How does a small helical protein grip a surface where positive charges lie beside greasy side chains? Lysines and arginines need water or a polar partner, while their nonpolar neighbours favor being covered. This site on a BrnT family toxin from the Microgenomates group poses both demands.

Target sequence: MTRIEINNLVWNDWNVEHVKKHGLTKRIIENAILNIKAFRYGYRARIVLICEFKGNFISIVVDRKTEGKYYIVTARSADRKERKLTI

Starting minibinder, 89 residues: MSEEDKEIARELLENAKEQAGGKMEKLKELEEKILKEMGSMSPINRAFNINDYLDKYRDELEKKFPGVFDDIELYYEVRAAILAGLLEQ

Structure prediction before any mutation:
């Protein structure tokens, strides 16, 4: 299982505001990313992480950066297809 | 509800209020209907299940806010207004 540490997440004002727009928070994302249930590779360096938070599934898109860092590109509540990956 | 859950719910409410753009009054009747249907759902679970209700009430939302599902800025304002109402109780 892929594990990502909170200290390796890259946050800036832009992606903090972006996840707030989707009804999430930095706090929710940091908690959810500790509980990855499934993942898939996306375009280029992106990974889609399907995480669980308090009985809910969250889709977190990260960009792999150098030195084990992961930039939070976006996040949203997981859709049906994404939830099926966790089975 | 744990103190952590209360802090999370408070944060979600504050963010939703900032994003609502003054649209909360038009949605009060719909919010009351949604809350009744959500039953005993916790505030955090209301936030995570809101999209199902936006989908269910799509026609009513489109009537109140023409073009809401084709305008991403308007969509997020309306969604935030509904969420704020669901979290305020």

Every structure and outcome here is computed, and none is measured. At the start, the binder's first helix runs past target Lys20, Thr25, Arg27 and Ile28, its third meets Phe53, Lys54 and Asn56, and its fourth reaches Lys21 and His22. Each candidate is compared with the parent sequence, the best design so far, and replacements are kept only if they improve on it.

## Leu12 and Gln19

Can L12I with Q19V be regarded as beneficial for engaging the target? Yes, the predicted benefit is large. In the first helix, binder Ile12 rests against target Ile28, as leucine did. Val19 trades glutamine's hydrogen bond to the target's Lys20 backbone for packing against Lys21, and binder Glu18 loses its salt bridge to Lys20. Better nonpolar fit may outweigh those losses, though neither replacement can take sole credit. Both enter the parent sequence.

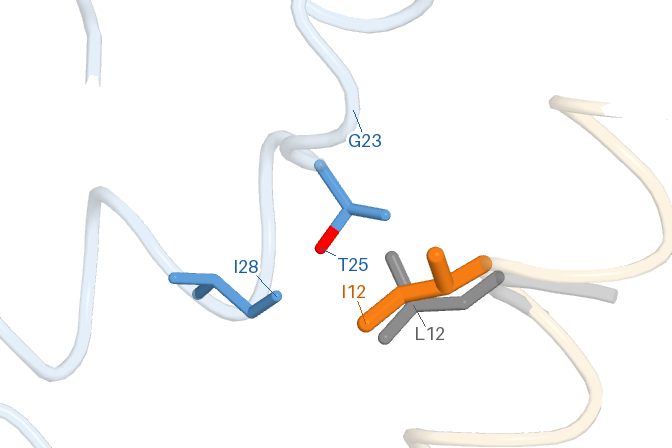
L12I near target Gly23, Thr25 and Ile28, with the old side chain gray, the new one orange and target residues blue. Throughout, dashed lines are the polar contacts of just the one model drawn; the discussion ignores those that don't recur across predictions.

## Glu4 and Ile8

How do E4I and I8R together change affinity? They probably lower it greatly, and the model finds no reliable placement. In the parent sequence, binder Glu4 pairs with target Lys54, while Ile8 lies against Ile28, Phe53 and Lys54. Removing an acid and putting a positive charge on that partly greasy patch could each hurt.

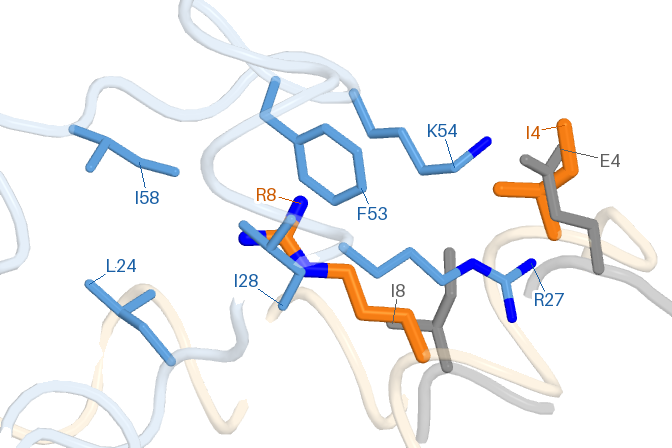
E4I and I8R overlaid on the earlier pose, near target Arg27, Ile28, Phe53 and Lys54.

## Tyr76

Would you say the binder attaches better after Y76S? No, it is predicted to attach about as before. The fourth-helix ring against target His22 gives way to a serine touching Lys21. Binder Glu11 and Asn15 gain hydrogen bonds while some packing elsewhere disappears, so the changes may cancel. The parent sequence keeps tyrosine.

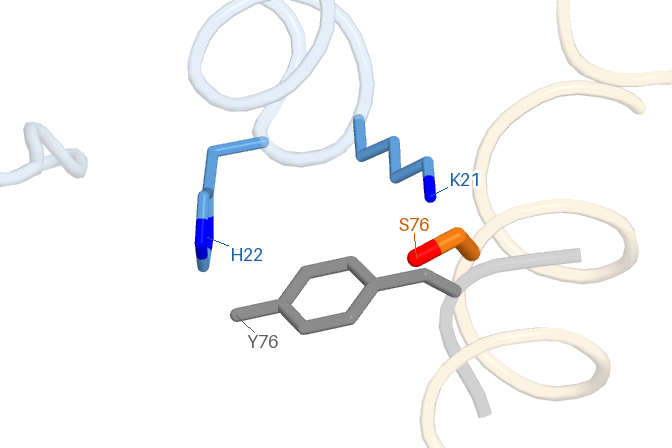
Y76S beside target Lys21 and His22.

## Ile12

Is binding lost with I12T? Yes, predicted binding declines sharply, with no dependable pose. Threonine is branched like isoleucine, but smaller and polar. The binder's contact with target Ile28 seems to need a fuller hydrocarbon side chain.

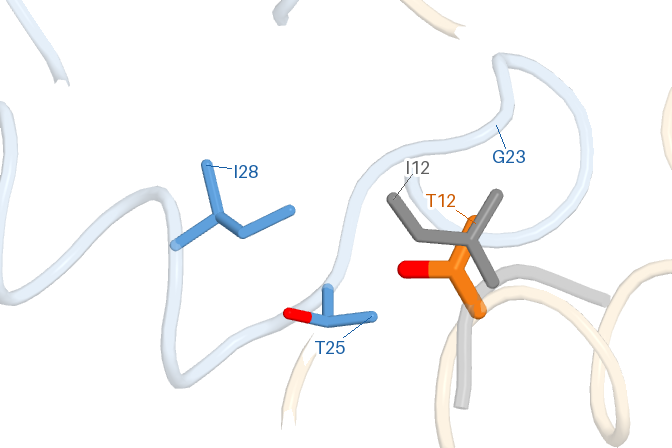
I12T near target Gly23, Thr25 and Ile28.

## Arg79

Can R79G be considered beneficial? No, it is strongly detrimental in the model. Binder Arg79 reaches from the fourth helix to hydrogen-bond with the backbone of target His22, whereas glycine holds no lasting contact. Binder Val19 also leaves target Lys21, and new contacts elsewhere do not compensate. Both the missing bond and glycine's tendency to loosen helices may matter.

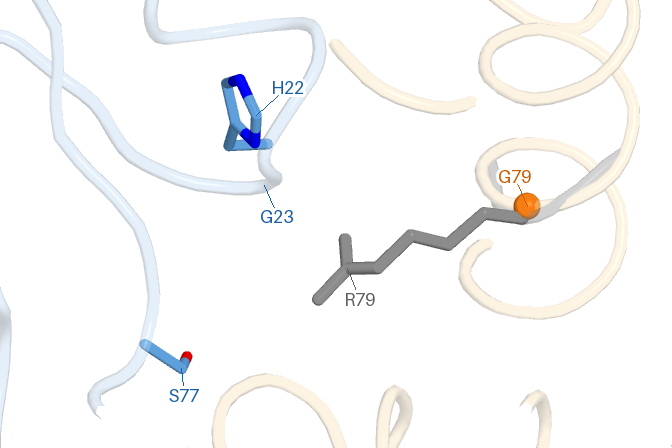
R79G near target His22, Gly23 and Ser77.

## Tyr76 again

What does Y76T do to affinity? It probably lowers it. Like serine, the binder's threonine exchanges target His22 for Lys21, so these contacts do not explain why it fares worse. Its branched side chain may suit the helix less well.

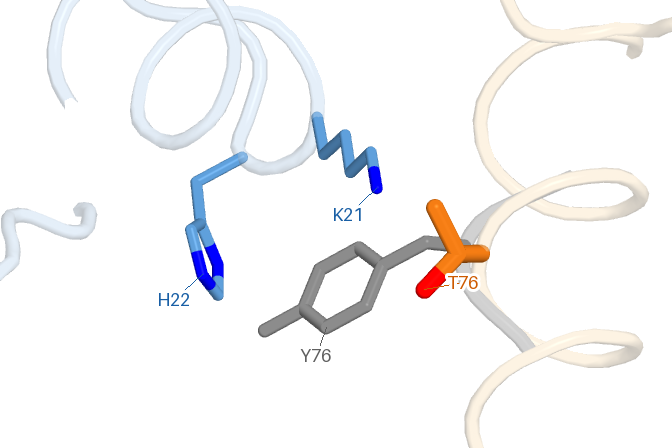
Y76T beside target Lys21 and His22.

## Leu27

Does the binder attach better after L27M? Yes, it is predicted to. Neither side chain at this position in the binder's second helix keeps contact with the target, so any effect is presumably indirect, perhaps through packing within the binder. Met27 joins the parent sequence.

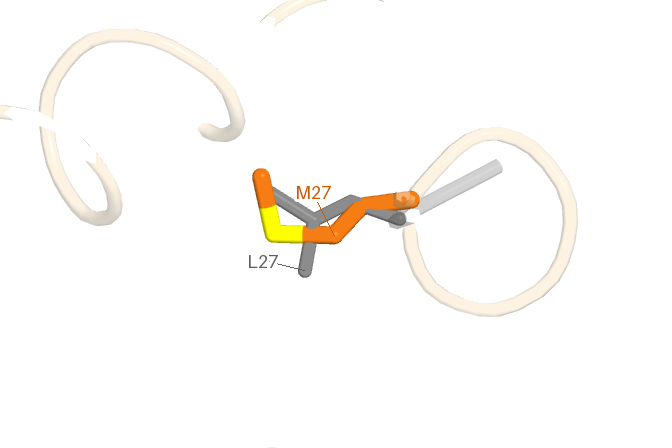
L27M, with no target residue near enough to draw.

## Glu4

Is binding lost with E4V? Yes, the computed decline is large. Binder Glu4 forms a salt bridge with target Lys54, while valine only grazes Arg27. With this replacement made alone, we have good reason to infer that the acid matters at the site's basic edge.

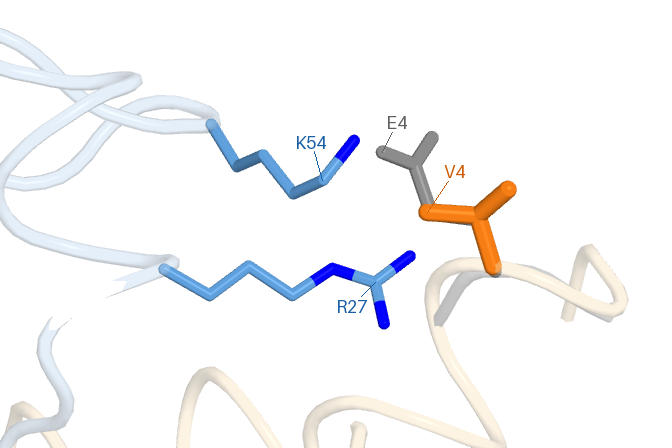
E4V near target Arg27 and Lys54.

## Asn45

Can N45S be called beneficial? No, it is predicted to be very detrimental. Binder Asn45, in the third helix, hydrogen-bonds to target Asn56, which the shorter serine scarcely reaches. New contacts, including a salt bridge from binder Glu73 to target Lys21, do not make up the difference. Polarity alone appears insufficient.

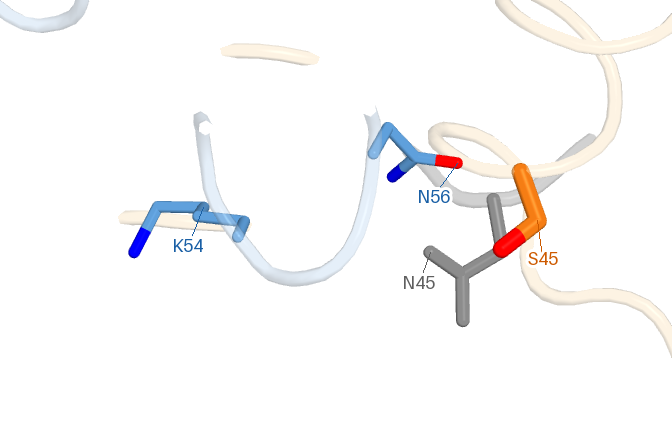
N45S near target Lys54 and Asn56.

## Glu11

How does E11Y change affinity? It probably lowers it a great deal, and the binder's placement becomes uncertain. Binder Glu11 lies against target Thr25, close to Arg27. A bulky, uncharged ring may crowd that spot while giving up attraction to the basic surroundings.

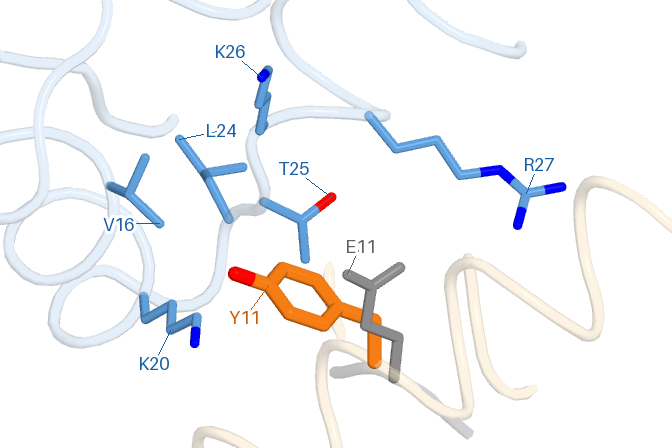
E11Y overlaid on the earlier pose, near target Lys20, Thr25, Lys26 and Arg27.

## Asn45 and Phe48

Would you expect better attachment after N45W and F48I? The prediction is for far poorer attachment, without a trustworthy pose. In the parent sequence, binder Asn45 bonds to target Asn56, and Phe48 nestles among Leu24, Ile28, Phe53, Asn56 and Ile58. Tryptophan may be too large and isoleucine too short, but their effects cannot be separated.

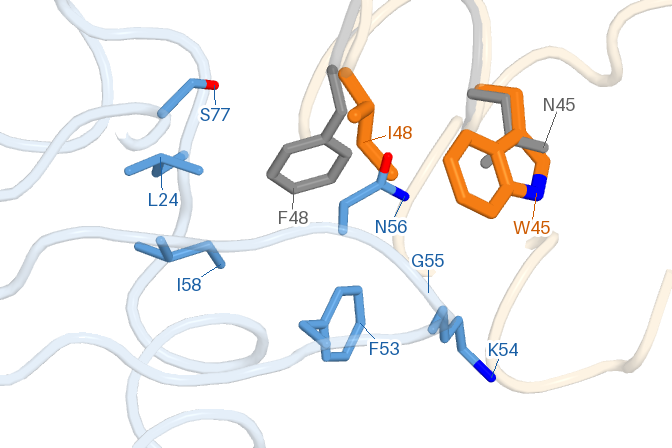
N45W and F48I overlaid on the earlier pose, near target Leu24, Phe53, Asn56 and Ile58.

## Glu7 and Phe48

Is binding lost with E7Q and F48Y? Yes, modelled binding falls steeply, and the binder settles in a different pose. Binder Gln7 lacks glutamate's salt bridge to target Arg27, and Tyr48 leaves the hydrophobic pocket for Ile87, the target's last residue. The pocket may have no room or partner for a hydroxyl, although the lost charge could also contribute.

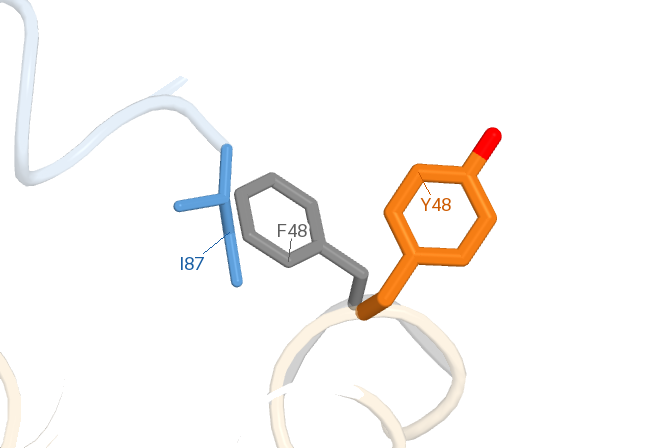
F48Y near target Ile87, with the old binder overlaid on the new pose.

## Glu4 and Phe48

Can E4A with F48Y be regarded as beneficial? No, the pair is predicted to be highly detrimental. Binder Ala4 gives up the salt bridge to target Lys54, and Tyr48 again lies against Ile87 in an altered pose. The repeat casts suspicion on tyrosine, yet both candidates carrying it also remove an acid.

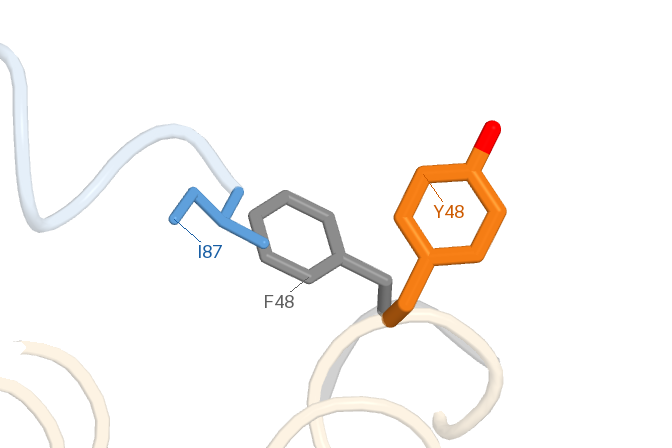
F48Y beside target Ile87, with the old binder superposed on the new pose.

## Glu31

How does E31A change affinity? It probably raises it. Neither residue at this second-helix position of the binder has a persistent target contact, so the interface offers no explanation. Alanine favors helices and may steady the fold. Ala31 is carried into the parent sequence.

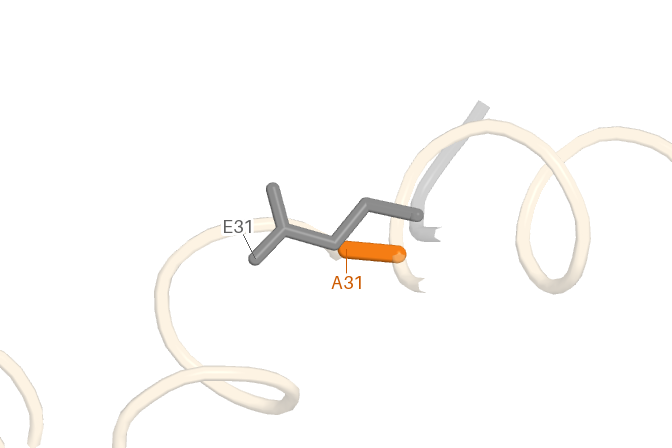
E31A, with no target residue close enough to show.

## Glu4 and Asp5

Does the binder attach better after E4D and D5Y? No, it is expected to attach much less well. Binder Glu4 now bridges to both target Arg27 and Lys54, but the shorter aspartate only brushes Arg27. Binder Tyr5 still leans on Lys54, without Asp5's salt bridge. Together the replacements strip away this corner's charge pairing, the likely cause.

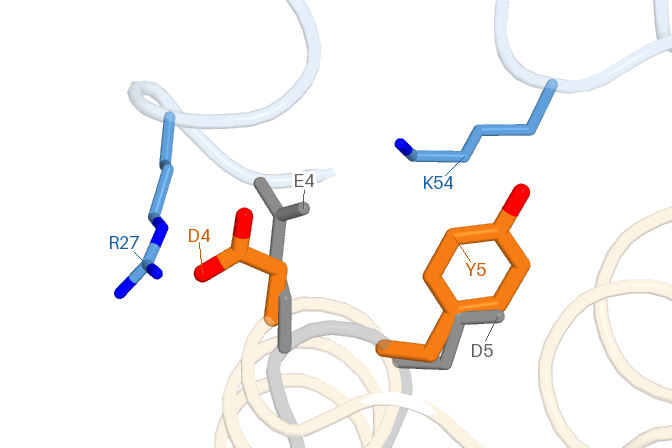
E4D and D5Y near target Arg27 and Lys54.

## Phe48

Is binding lost with F48M? Yes, predicted binding declines. Binder Met48 still touches target Leu24, Asn56 and Ile58, but misses Ile28 and Phe53. New hydrogen bonds, from its backbone to target Ser77 and from binder Asn49 to target Asn56, do not offset this. A flexible chain seems to fill the pocket less fully than a flat ring.

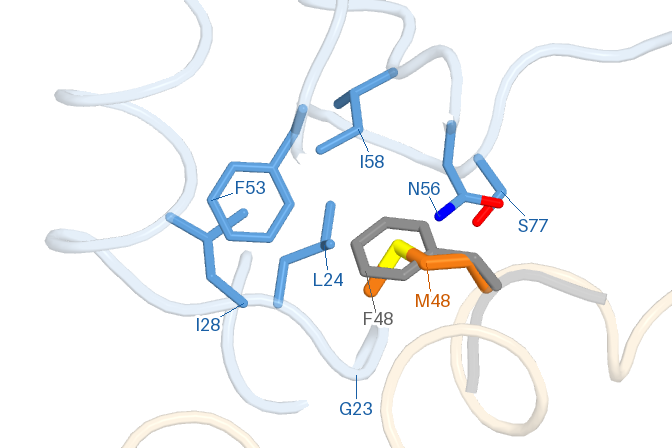
F48M among target Leu24, Ile28, Phe53, Asn56, Ile58 and Ser77.

## Glu4 and Glu11

Can E4R with E11Q be considered beneficial? No, the computed harm is large, and no convincing pose emerges. Binder Arg4 would put a positive charge where glutamate pairs with target Arg27 and Lys54, while Gln11 neutralizes the residue resting on Thr25. Repulsion is plausible, though either replacement may contribute.

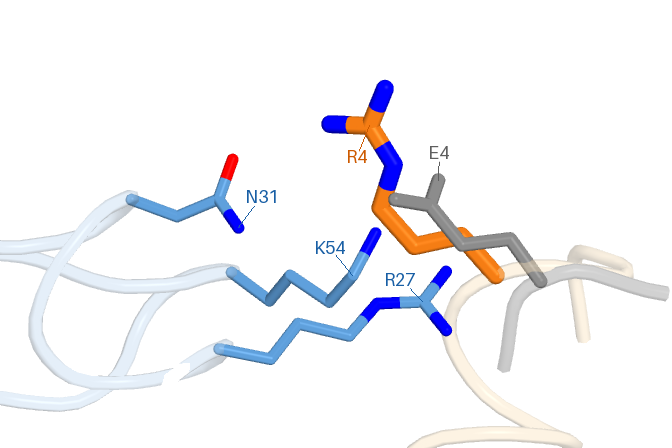
E4R overlaid on the earlier pose, near target Arg27, Asn31 and Lys54.

## Asn45 again

What happens to affinity with N45A? It probably drops. Binder Ala45 loses the hydrogen bond to target Asn56 and hardly touches it, although binder Glu11 gains a salt bridge to Arg27. As with serine, the missing amide is the likely cost. The milder loss here might reflect alanine's comfort in a helix, but the parent sequences also differ.

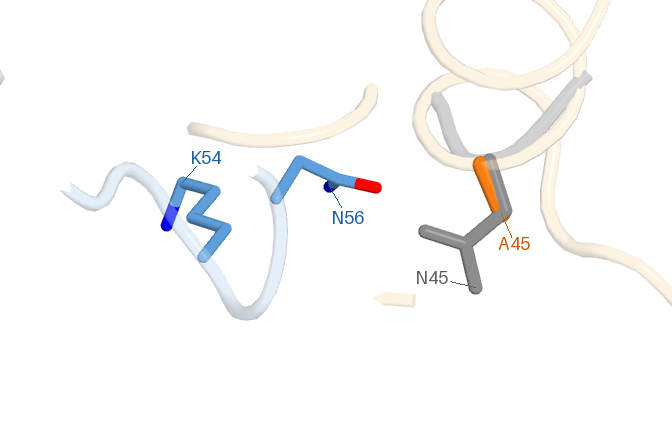
N45A near target Lys54 and Asn56.

## Ile50

Would you say attachment improves after I50K? No, the model has the binder attaching less well. Binder Ile50, in the third helix, has no regular target contact, and lysine merely skims His22. Binder Arg79 loses its bond to the His22 backbone, Ile44 leaves target Lys54, and binder Glu18 approaches the like-charged target Glu17. Despite some new contacts, the added charge seems to unsettle the surrounding fit.

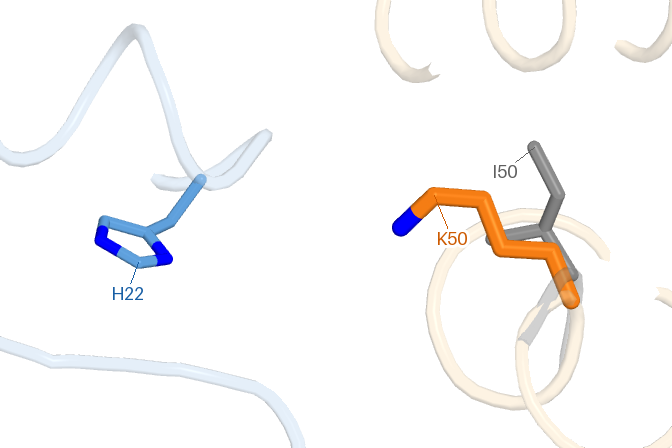
I50K near target His22.

## What the predictions favor

The best design carries L12I, Q19V, L27M and E31A. It is predicted to bind far better than the start, with a confidently modelled interface.

Final sequence: MSEEDKEIAREILENAKEVAGGKMEKMKELAEKILKEMGSMSPINRAFNINDYLDKYRDELEKKFPGVFDDIELYYEVRAAILAGLLEQ

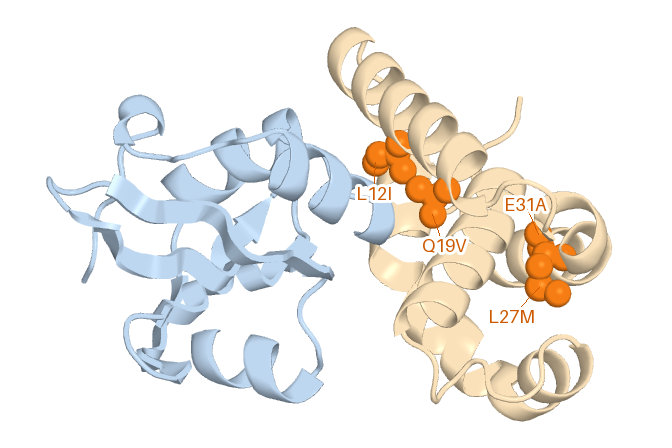
The final complex, with the target pale blue, the binder pale orange and side chains that differ from the start as orange spheres.

So what does this target want? The predictions favor a nonpolar centre: binder Phe48 in the pocket lined by target Leu24, Ile28, Phe53 and Ile58, with Ile8 and Ile12 also covering Ile28. At the rim, they favor acids facing target Arg27 and Lys54. The evidence is clearest for binder Glu4, while Asp5 and Glu7 are changed only alongside other residues. Binder Glu11 is best kept against target Thr25.

They also favor polar side chains with enough reach, namely binder Asn45 for target Asn56 and Arg79 for the His22 backbone. Binder Val19 against target Lys21 belongs to an improving pair, position 76 accepts serine about as well as tyrosine, and Met27 and Ala31 appear to help indirectly.

The changes to avoid, on these predictions, are removing the rim's acids, shortening those hydrogen-bonding side chains, putting threonine at binder position 12 or 76 or lysine at 50, and making the nonpolar centre smaller or more polar.